Q: What are the target and the starting design?

A: The target is a 5-bromo-4-chloroindolyl phosphate hydrolysis protein from Bacillaceae, possibly just one domain of it: MKEYRYIRKSLAEAKPKIKRMQKALLSVRRMLILKDMFELVKITRRIYSVTKSEPKRFYQANQFYFSHLDSAVHMIEKYALLSSQLKKNVEVEQVLKKTSRTIKELKILIDNDLHHILSNDIEQLDYELDVAKFSIKMNNESLKKGRINDERKQQNPPRK

The starting design is a 63-residue minibinder: DPIQDAFVAAFLRKADAMREAGQEDDLIDELLGDLDDVGDREGLTSDELVGIMVASWKAYLAR

Here is the predicted structure of the unmutated complex.
Amino acid sequence: MKEYRYIRKSLAEAKPKIKRMQKALLSVRRMLILKDMFELVKITRRIYSVTKSEPKRFYQANQFYFSHLDSAVHMIEKYALLSSQLKKNVEVEQVLKKTSRTIKELKILIDNDLHHILSNDIEQLDYELDVAKFSIKMNNESLKKGRINDERKQQNPPRK
Amino acid sequence: DPIQDAFVAAFLRKADAMREAGQEDDLIDELLGDLDDVGDREGLTSDELVGIMVASWKAYLAR
Repeated sequence: MKEYRYIRKSLAEAKPKIKRMQKALLSVRRMLILKDMFELVKITRRIYSVTKSEPKRFYQANQFYFSHLDSAVHMIEKYALLSSQLKKNVEVEQVLKKTSRTIKELKILIDNDLHHILSNDIEQLDYELDVAKFSIKMNNESLKKGRINDERKQQNPPRK
Repeated sequence: DPIQDAFVAAFLRKADAMREAGQEDDLIDELLGDLDDVGDREGLTSDELVGIMVASWKAYLAR
């Protein structure tokens, strides 16, 4: 309840950031870096889609939503702005190089965010199986059904 | 590649319509959504999708 409102708010704030990145690509003319930017945006859209469809996964995407997405938006917008200048001196080209390397590093970092979310499905299933075995032994409710939660104030007050 | 050629052609027609409607800001979002759809439908790899994406955008910029 409070946790779902917080997650929904965080997702709503992330959507415009992803749109800002996409809009910045409109002005990028250097195809090699544009390939990396498209890949990065695609990964961010995948993370958004997965966490929107299963909001409890927001936990596994914590660093993405609080830090990595903002860094990606900033770097892509910075690159797009600087690369659109009519005249570029050596100093601007050096900044573009550094920014390009940072964008490639962010792609790797954010790809790891996605892998973390997806690999946790296996760990979460193992945990849920252990809890189910324990619940069966102790007559606790089954996590598989969710709606079987005991209304004698089941576990929801601690957020999951 | 017939899948890529068909996608690029369809994208360019959509992009022209969106530009005329004042919707060019949404063009990348539309492109990426259409790429997801064709990737699912045709079973395309990430490398194939990136290739189609770059080809589509390059063709759009050349207009």

All structures and outcomes here are computed, with binding predicted from a modelled interface rather than measured.

Q: How does the binder sit?

A: Its second and third helices lie against a largely helical surface. Binder residues I28, L31, L32, M53 and W57 gather around the target's F38, while D25, D29 and D36 form salt bridges with the target's K23, R45 and K42, respectively. Each design is compared with its parent, the best one up to that point.

Q: In helix 2, the binder's D25 rests against the target's K23 and pairs with its charge. What does D25S do?

A: It is predicted to impair binding. Serine only grazes the target's L26, and losing the charge pair is the likely cost.

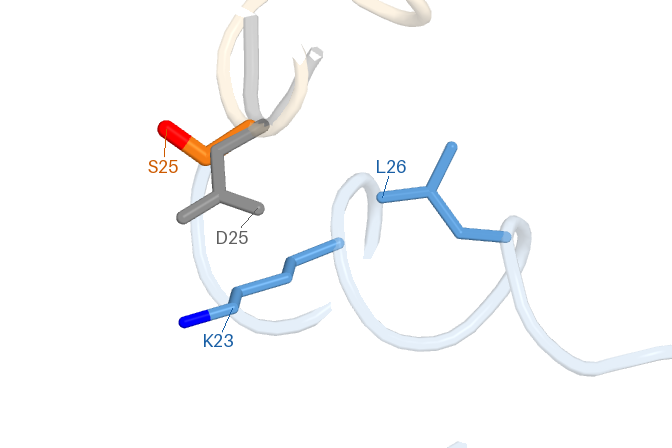
D25S with the target's K23 and L26; close-ups show the old side chain in gray, the new in orange and target residues in blue. Each close-up shows one of several predicted models, with close polar atoms joined by dashes; a bond that most other predictions lack is treated as absent in the text.

Q: What about L32Q, where the helix 2 leucine lies against the target's F38 and R45?

A: The modelled interface deteriorates sharply, and the binder has no reliable placement. A polar amide probably suits the surface around an aromatic ring poorly.

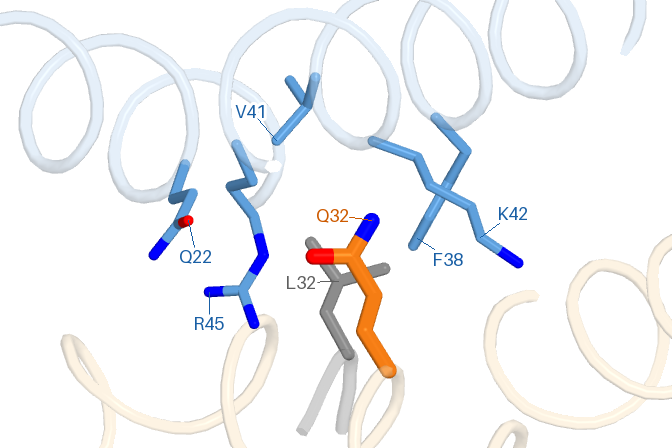
L32Q with the target's Q22, F38, V41, K42 and R45.

Q: The binder's E24, also in helix 2, just brushes the target's L26. How does E24P fare?

A: It is a far poorer predicted binder, with no dependable docking arrangement. Proline lacks a backbone amide hydrogen and restricts the chain, so it may distort this helix.

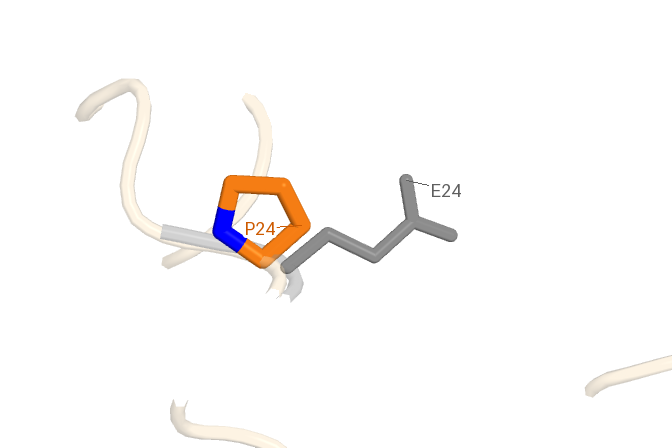
E24P, with no target residue near enough to draw.

Q: In helix 3, L61 touches the target's loop residue R29. What happens with L61M?

A: It underperforms in silico. Methionine keeps that contact and also reaches the target's M31, so the contacts do not explain the decline.

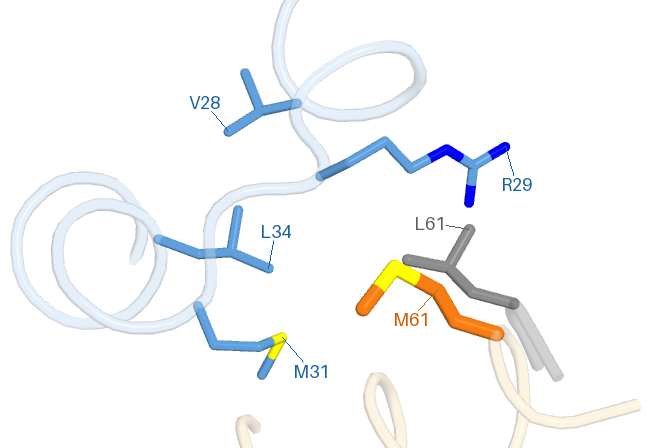
L61M with the target's V28, R29, M31 and L34.

Q: And D47S, at a helix 3 position with no consistent target contact?

A: This is predicted to improve binding, and it becomes the parent. Serine makes no consistent contact either, though the binder's D29 now rests against the target's Q22. Any benefit is presumably indirect.

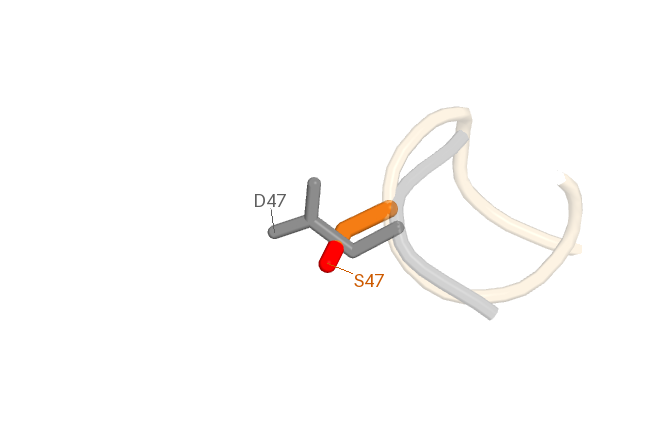
D47S, with no target residue within drawing range.

Q: The binder's V54, in helix 3, leans on the target's K35. What comes of V54A?

A: It is predicted to be very damaging. Alanine scarcely reaches the target's M31, no longer meets K35, and the binder's D29 loses the target's Q22. The smaller side chain probably leaves a gap.

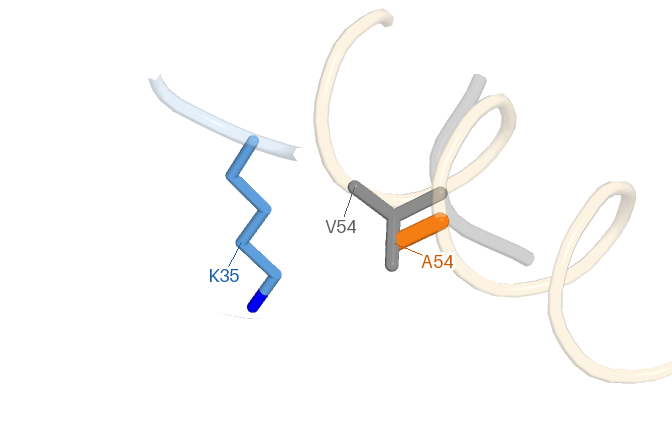
V54A with the target's K35.

Q: How does L61A do, replacing the leucine against the target's R29?

A: It underperforms badly in silico. Alanine still touches R29, while the binder's D29 again parts from the target's Q22. With methionine also poorer, leucine's particular size and shape seem to matter, perhaps partly for the binder's own packing.

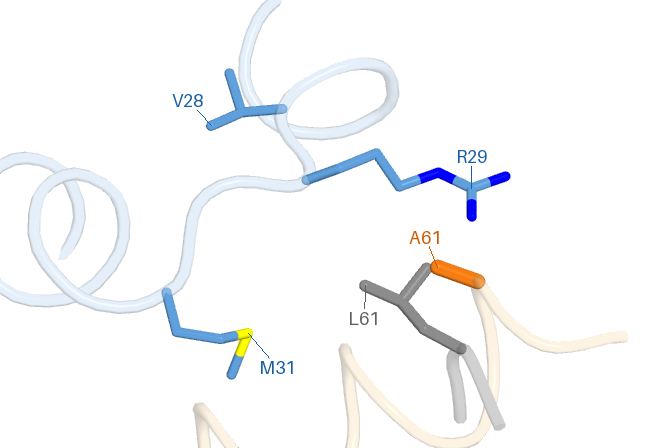
L61A with the target's V28, R29 and M31.

Q: What does V54M do to the valine's contact with the target's K35?

A: The modelled interface improves, and V54M is carried forward. Methionine keeps K35 and extends to the target's F38. Together with the alanine result, this suggests room for a longer nonpolar side chain.

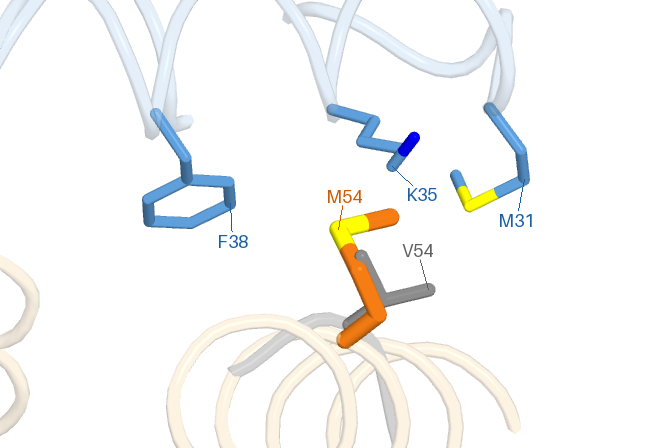
V54M with the target's M31, K35 and F38.

Q: One turn earlier in helix 3, V50 sits against the target's K35 and E39. What about V50H?

A: It is a much poorer predicted binder. Histidine touches the same pair, but the binder's D29 loses the target's K19 and Q22, and its D36 loses a salt bridge to R45. The bulkier ring may nudge the binder out of position.

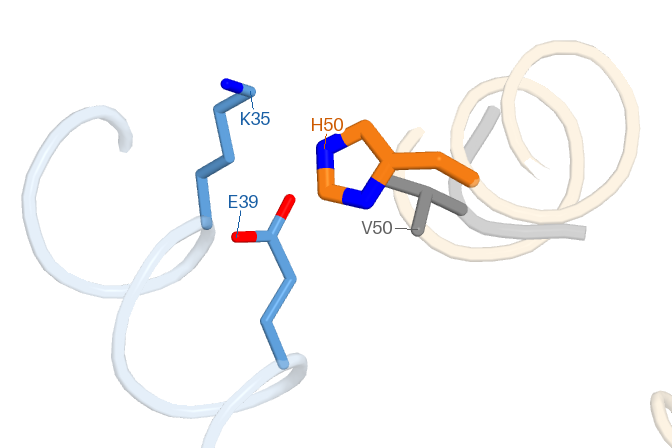
V50H with the target's K35 and E39.

Q: In this parent, helix 2's D36 pairs with the target's R45. How does D36S turn out?

A: It is predicted to impair binding severely. Serine holds no lasting contact, so the salt bridge seems to be given up with nothing in exchange.

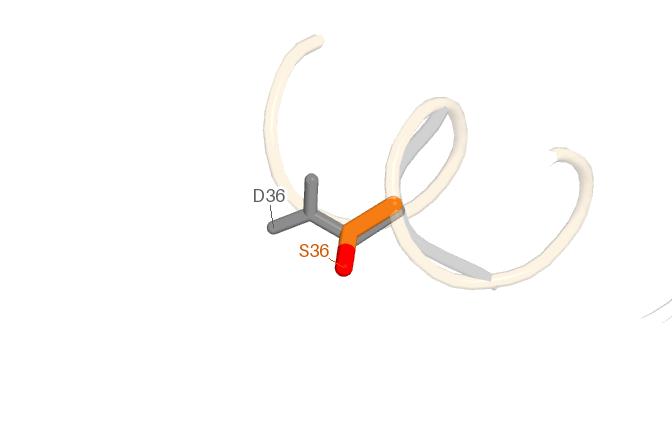
D36S, with the old binder laid onto the new pose and no target residue near enough to draw.

Q: Helix 2's I28 nestles among the target's Q22, L25, L26 and F38. What is the effect of I28Y?

A: The modelled interface deteriorates greatly, leaving no trustworthy pose. Tyrosine's large ring is probably a poor fit for this enclosed spot.

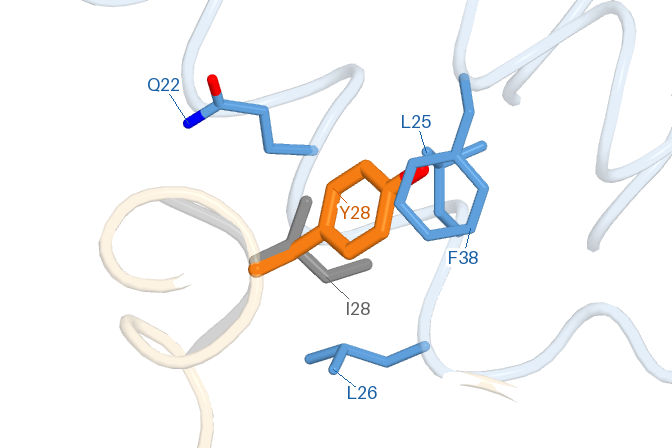
I28Y laid onto the earlier design's pose, with the target's Q22, L25, L26 and F38.

Q: And E24M, at the glutamate that skims the target's L26?

A: It is predicted to be tolerated, with no real gain, so the parent stays. Methionine only skims L26 too. The charge appears dispensable, which supports a backbone explanation for the proline result.

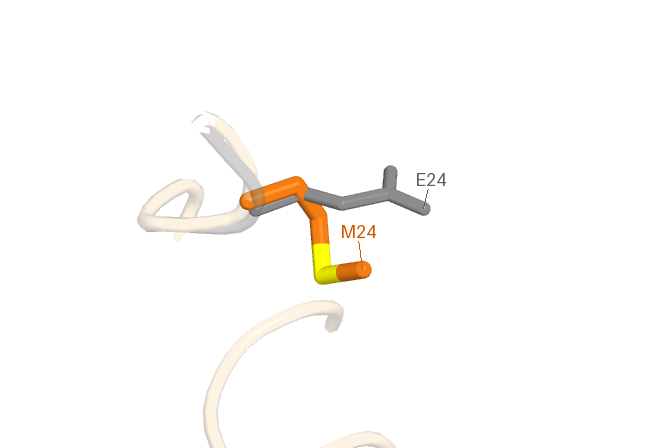
E24M, with no target residue close enough to show.

Q: How does V50T compare with the valine against the target's K35 and E39?

A: It performs about equally in silico and is not adopted. Threonine keeps K35 but not E39. It has nearly valine's shape and histidine does not, so size may matter more here than polarity.

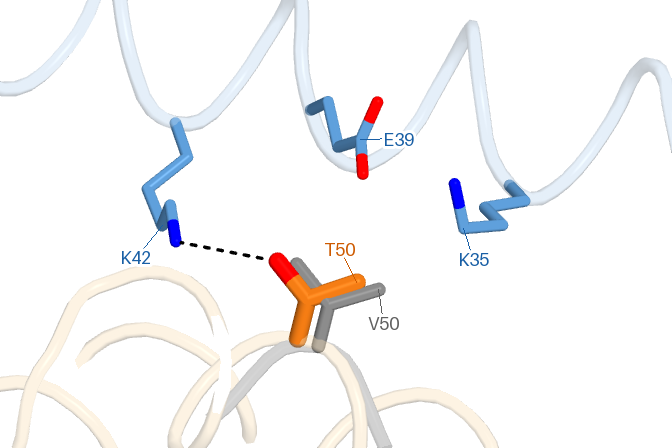
V50T with the target's K35, E39 and K42.

Q: The binder's L32 now lies against the target's V41 and R45. What does L32M do?

A: It outperforms the parent in silico and replaces it. Methionine touches the target's F38, V41, K42 and R45, and the binder's M54 gains the target's M31. A flexible chain plausibly follows this surface well while staying nonpolar, unlike glutamine.

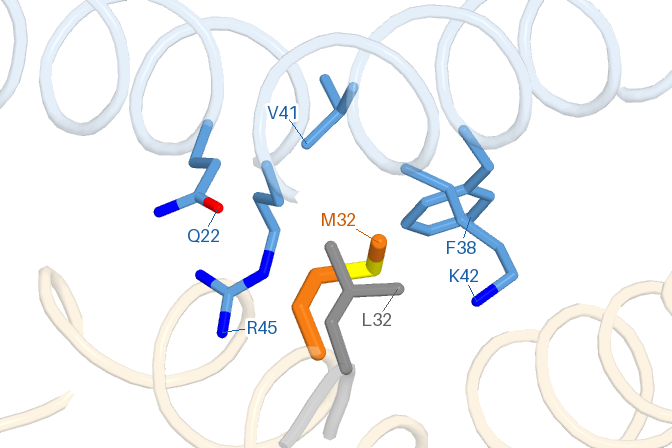
L32M with the target's Q22, F38, V41, K42 and R45.

Q: What about I28L+M53N? The isoleucine meets the target's Q22, L25, L26 and F38, and the helix 3 methionine meets F38.

A: The pair is predicted to be highly damaging. The binder shifts, with L28 touching only the target's K23 and L26, and N53 still on F38. The binder's D25 loses the target's K23 and its D29 trades K19 for K15, while its D26 gains K19 and its M32 gains Q22. Poorer nonpolar packing is a plausible cause, but neither mutation can be singled out.

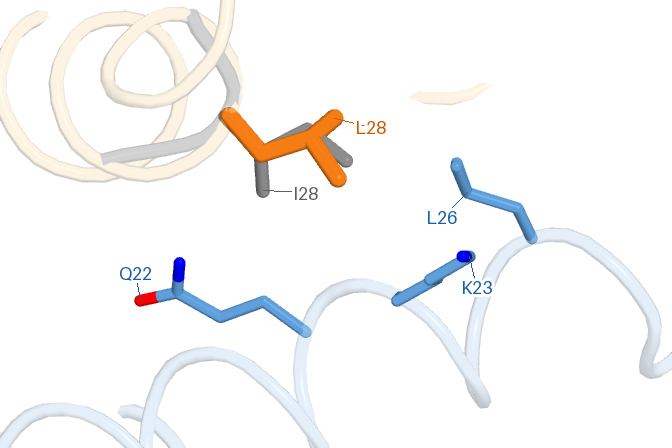
I28L with the target's Q22, K23 and L26, the old binder laid onto the new pose.

Q: The binder's D29 pairs with the target's K19 and R45 and hydrogen-bonds to Q22, while helix 3's W57 rests on L26 and F38. How does D29E+W57R fare?

A: Predicted binding is essentially unchanged, and the parent stays. In a shifted pose, E29 pairs with the target's K15 and R45 and keeps the bond to Q22. R57 hydrogen-bonds to the backbone of the target's L26 and V28 and lies against L26 and R29, close to the latter's like charge. The binder's D25 loses the target's K23. Gains and losses may cancel.

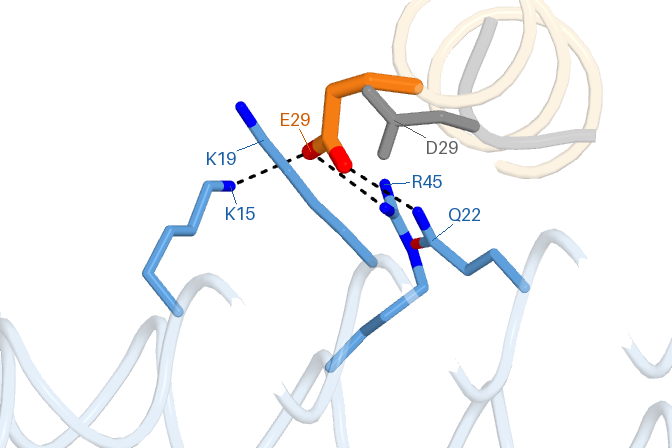
D29E with the target's K15, K19, Q22 and R45.

Q: And L31M+D36L in helix 2, where the leucine hardly reaches the target's F38 and the aspartate pairs with R45?

A: The combination is predicted to be advantageous and becomes the parent. The pose moves, putting the binder's M31 on the target's L26 and its L36 on F38 and K42. The binder's D26 and D29 gain salt bridges to the target's K19 and K15, and its I28 trades L25 for K23, which D25 releases. New packing may make up for the lost charge pair as serine could not, though the credit cannot be divided between the mutations.

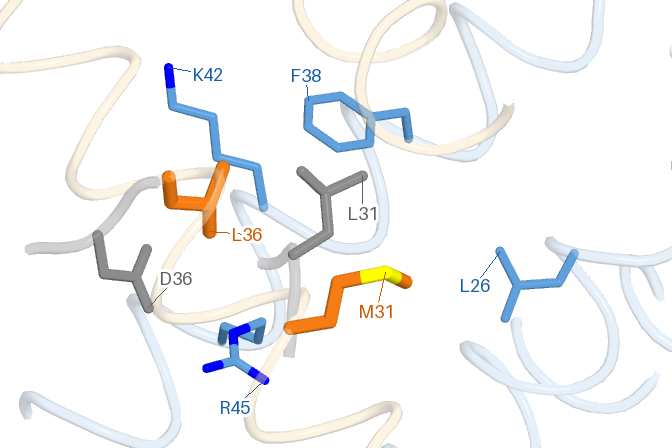
D36L and L31M with the target's L26, F38, K42 and R45.

Q: With the binder's L36 against the target's F38 and K42, what does L36T do?

A: The modelled interface holds about level, and leucine stays. Threonine makes only glancing contact with K42, so leucine's packing does not seem essential. Position 36 may matter less in this pose than in the one where serine replaced aspartate.

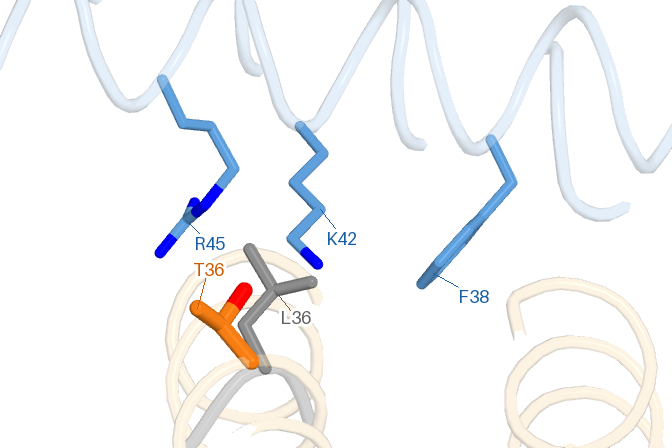
L36T with the target's F38, K42 and R45.

Q: Which design is best overall?

A: The one carrying L31M+L32M+D36L+D47S+V54M, a far better predicted binder than the start, with a confidently modelled interface: DPIQDAFVAAFLRKADAMREAGQEDDLIDEMMGDLLDVGDREGLTSSELVGIMMASWKAYLAR

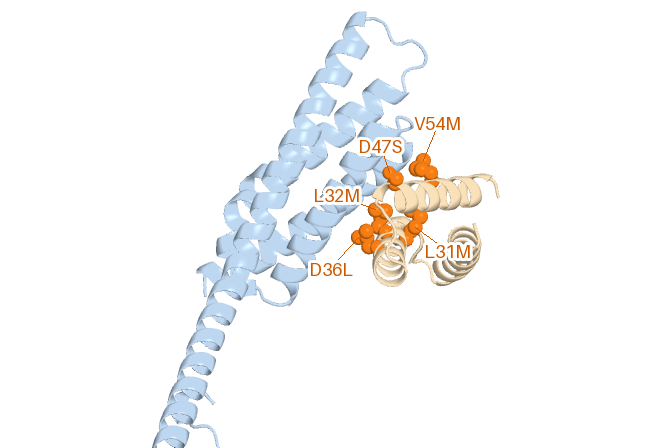
The final complex, with the target in pale blue, the binder in pale orange and side chains that differ from the start as orange spheres.

Q: What does this target want from a binder?

A: The predictions favor nonpolar cover over the target's L25, L26, L34, F38 and V41. Helix 2 supplies it through I28, M31, M32 and L36, and helix 3 through L49, V50, M53, M54 and W57. Methionine is favored at binder positions 32 and 54, a compact branched residue at 50, and leucine at 61, although that residue makes no clear contact in the final pose. Isoleucine is the safest choice at 28.

Around that patch, the models favor acidic partners for the target's basic residues. The binder's D26 pairs with K19, and its D29 pairs with K15 and R45 and hydrogen-bonds to Q22. The binder's S46 adds a hydrogen bond to the target's E39, and serine is preferred to aspartate at neighboring position 47.

They disfavor rings at binder positions 28 and 50, glutamine at 32, alanine at 54 or 61, and proline at 24. Replacing a salt-bridging aspartate with serine also fares poorly, though which charge pairs matter appears to depend on the pose.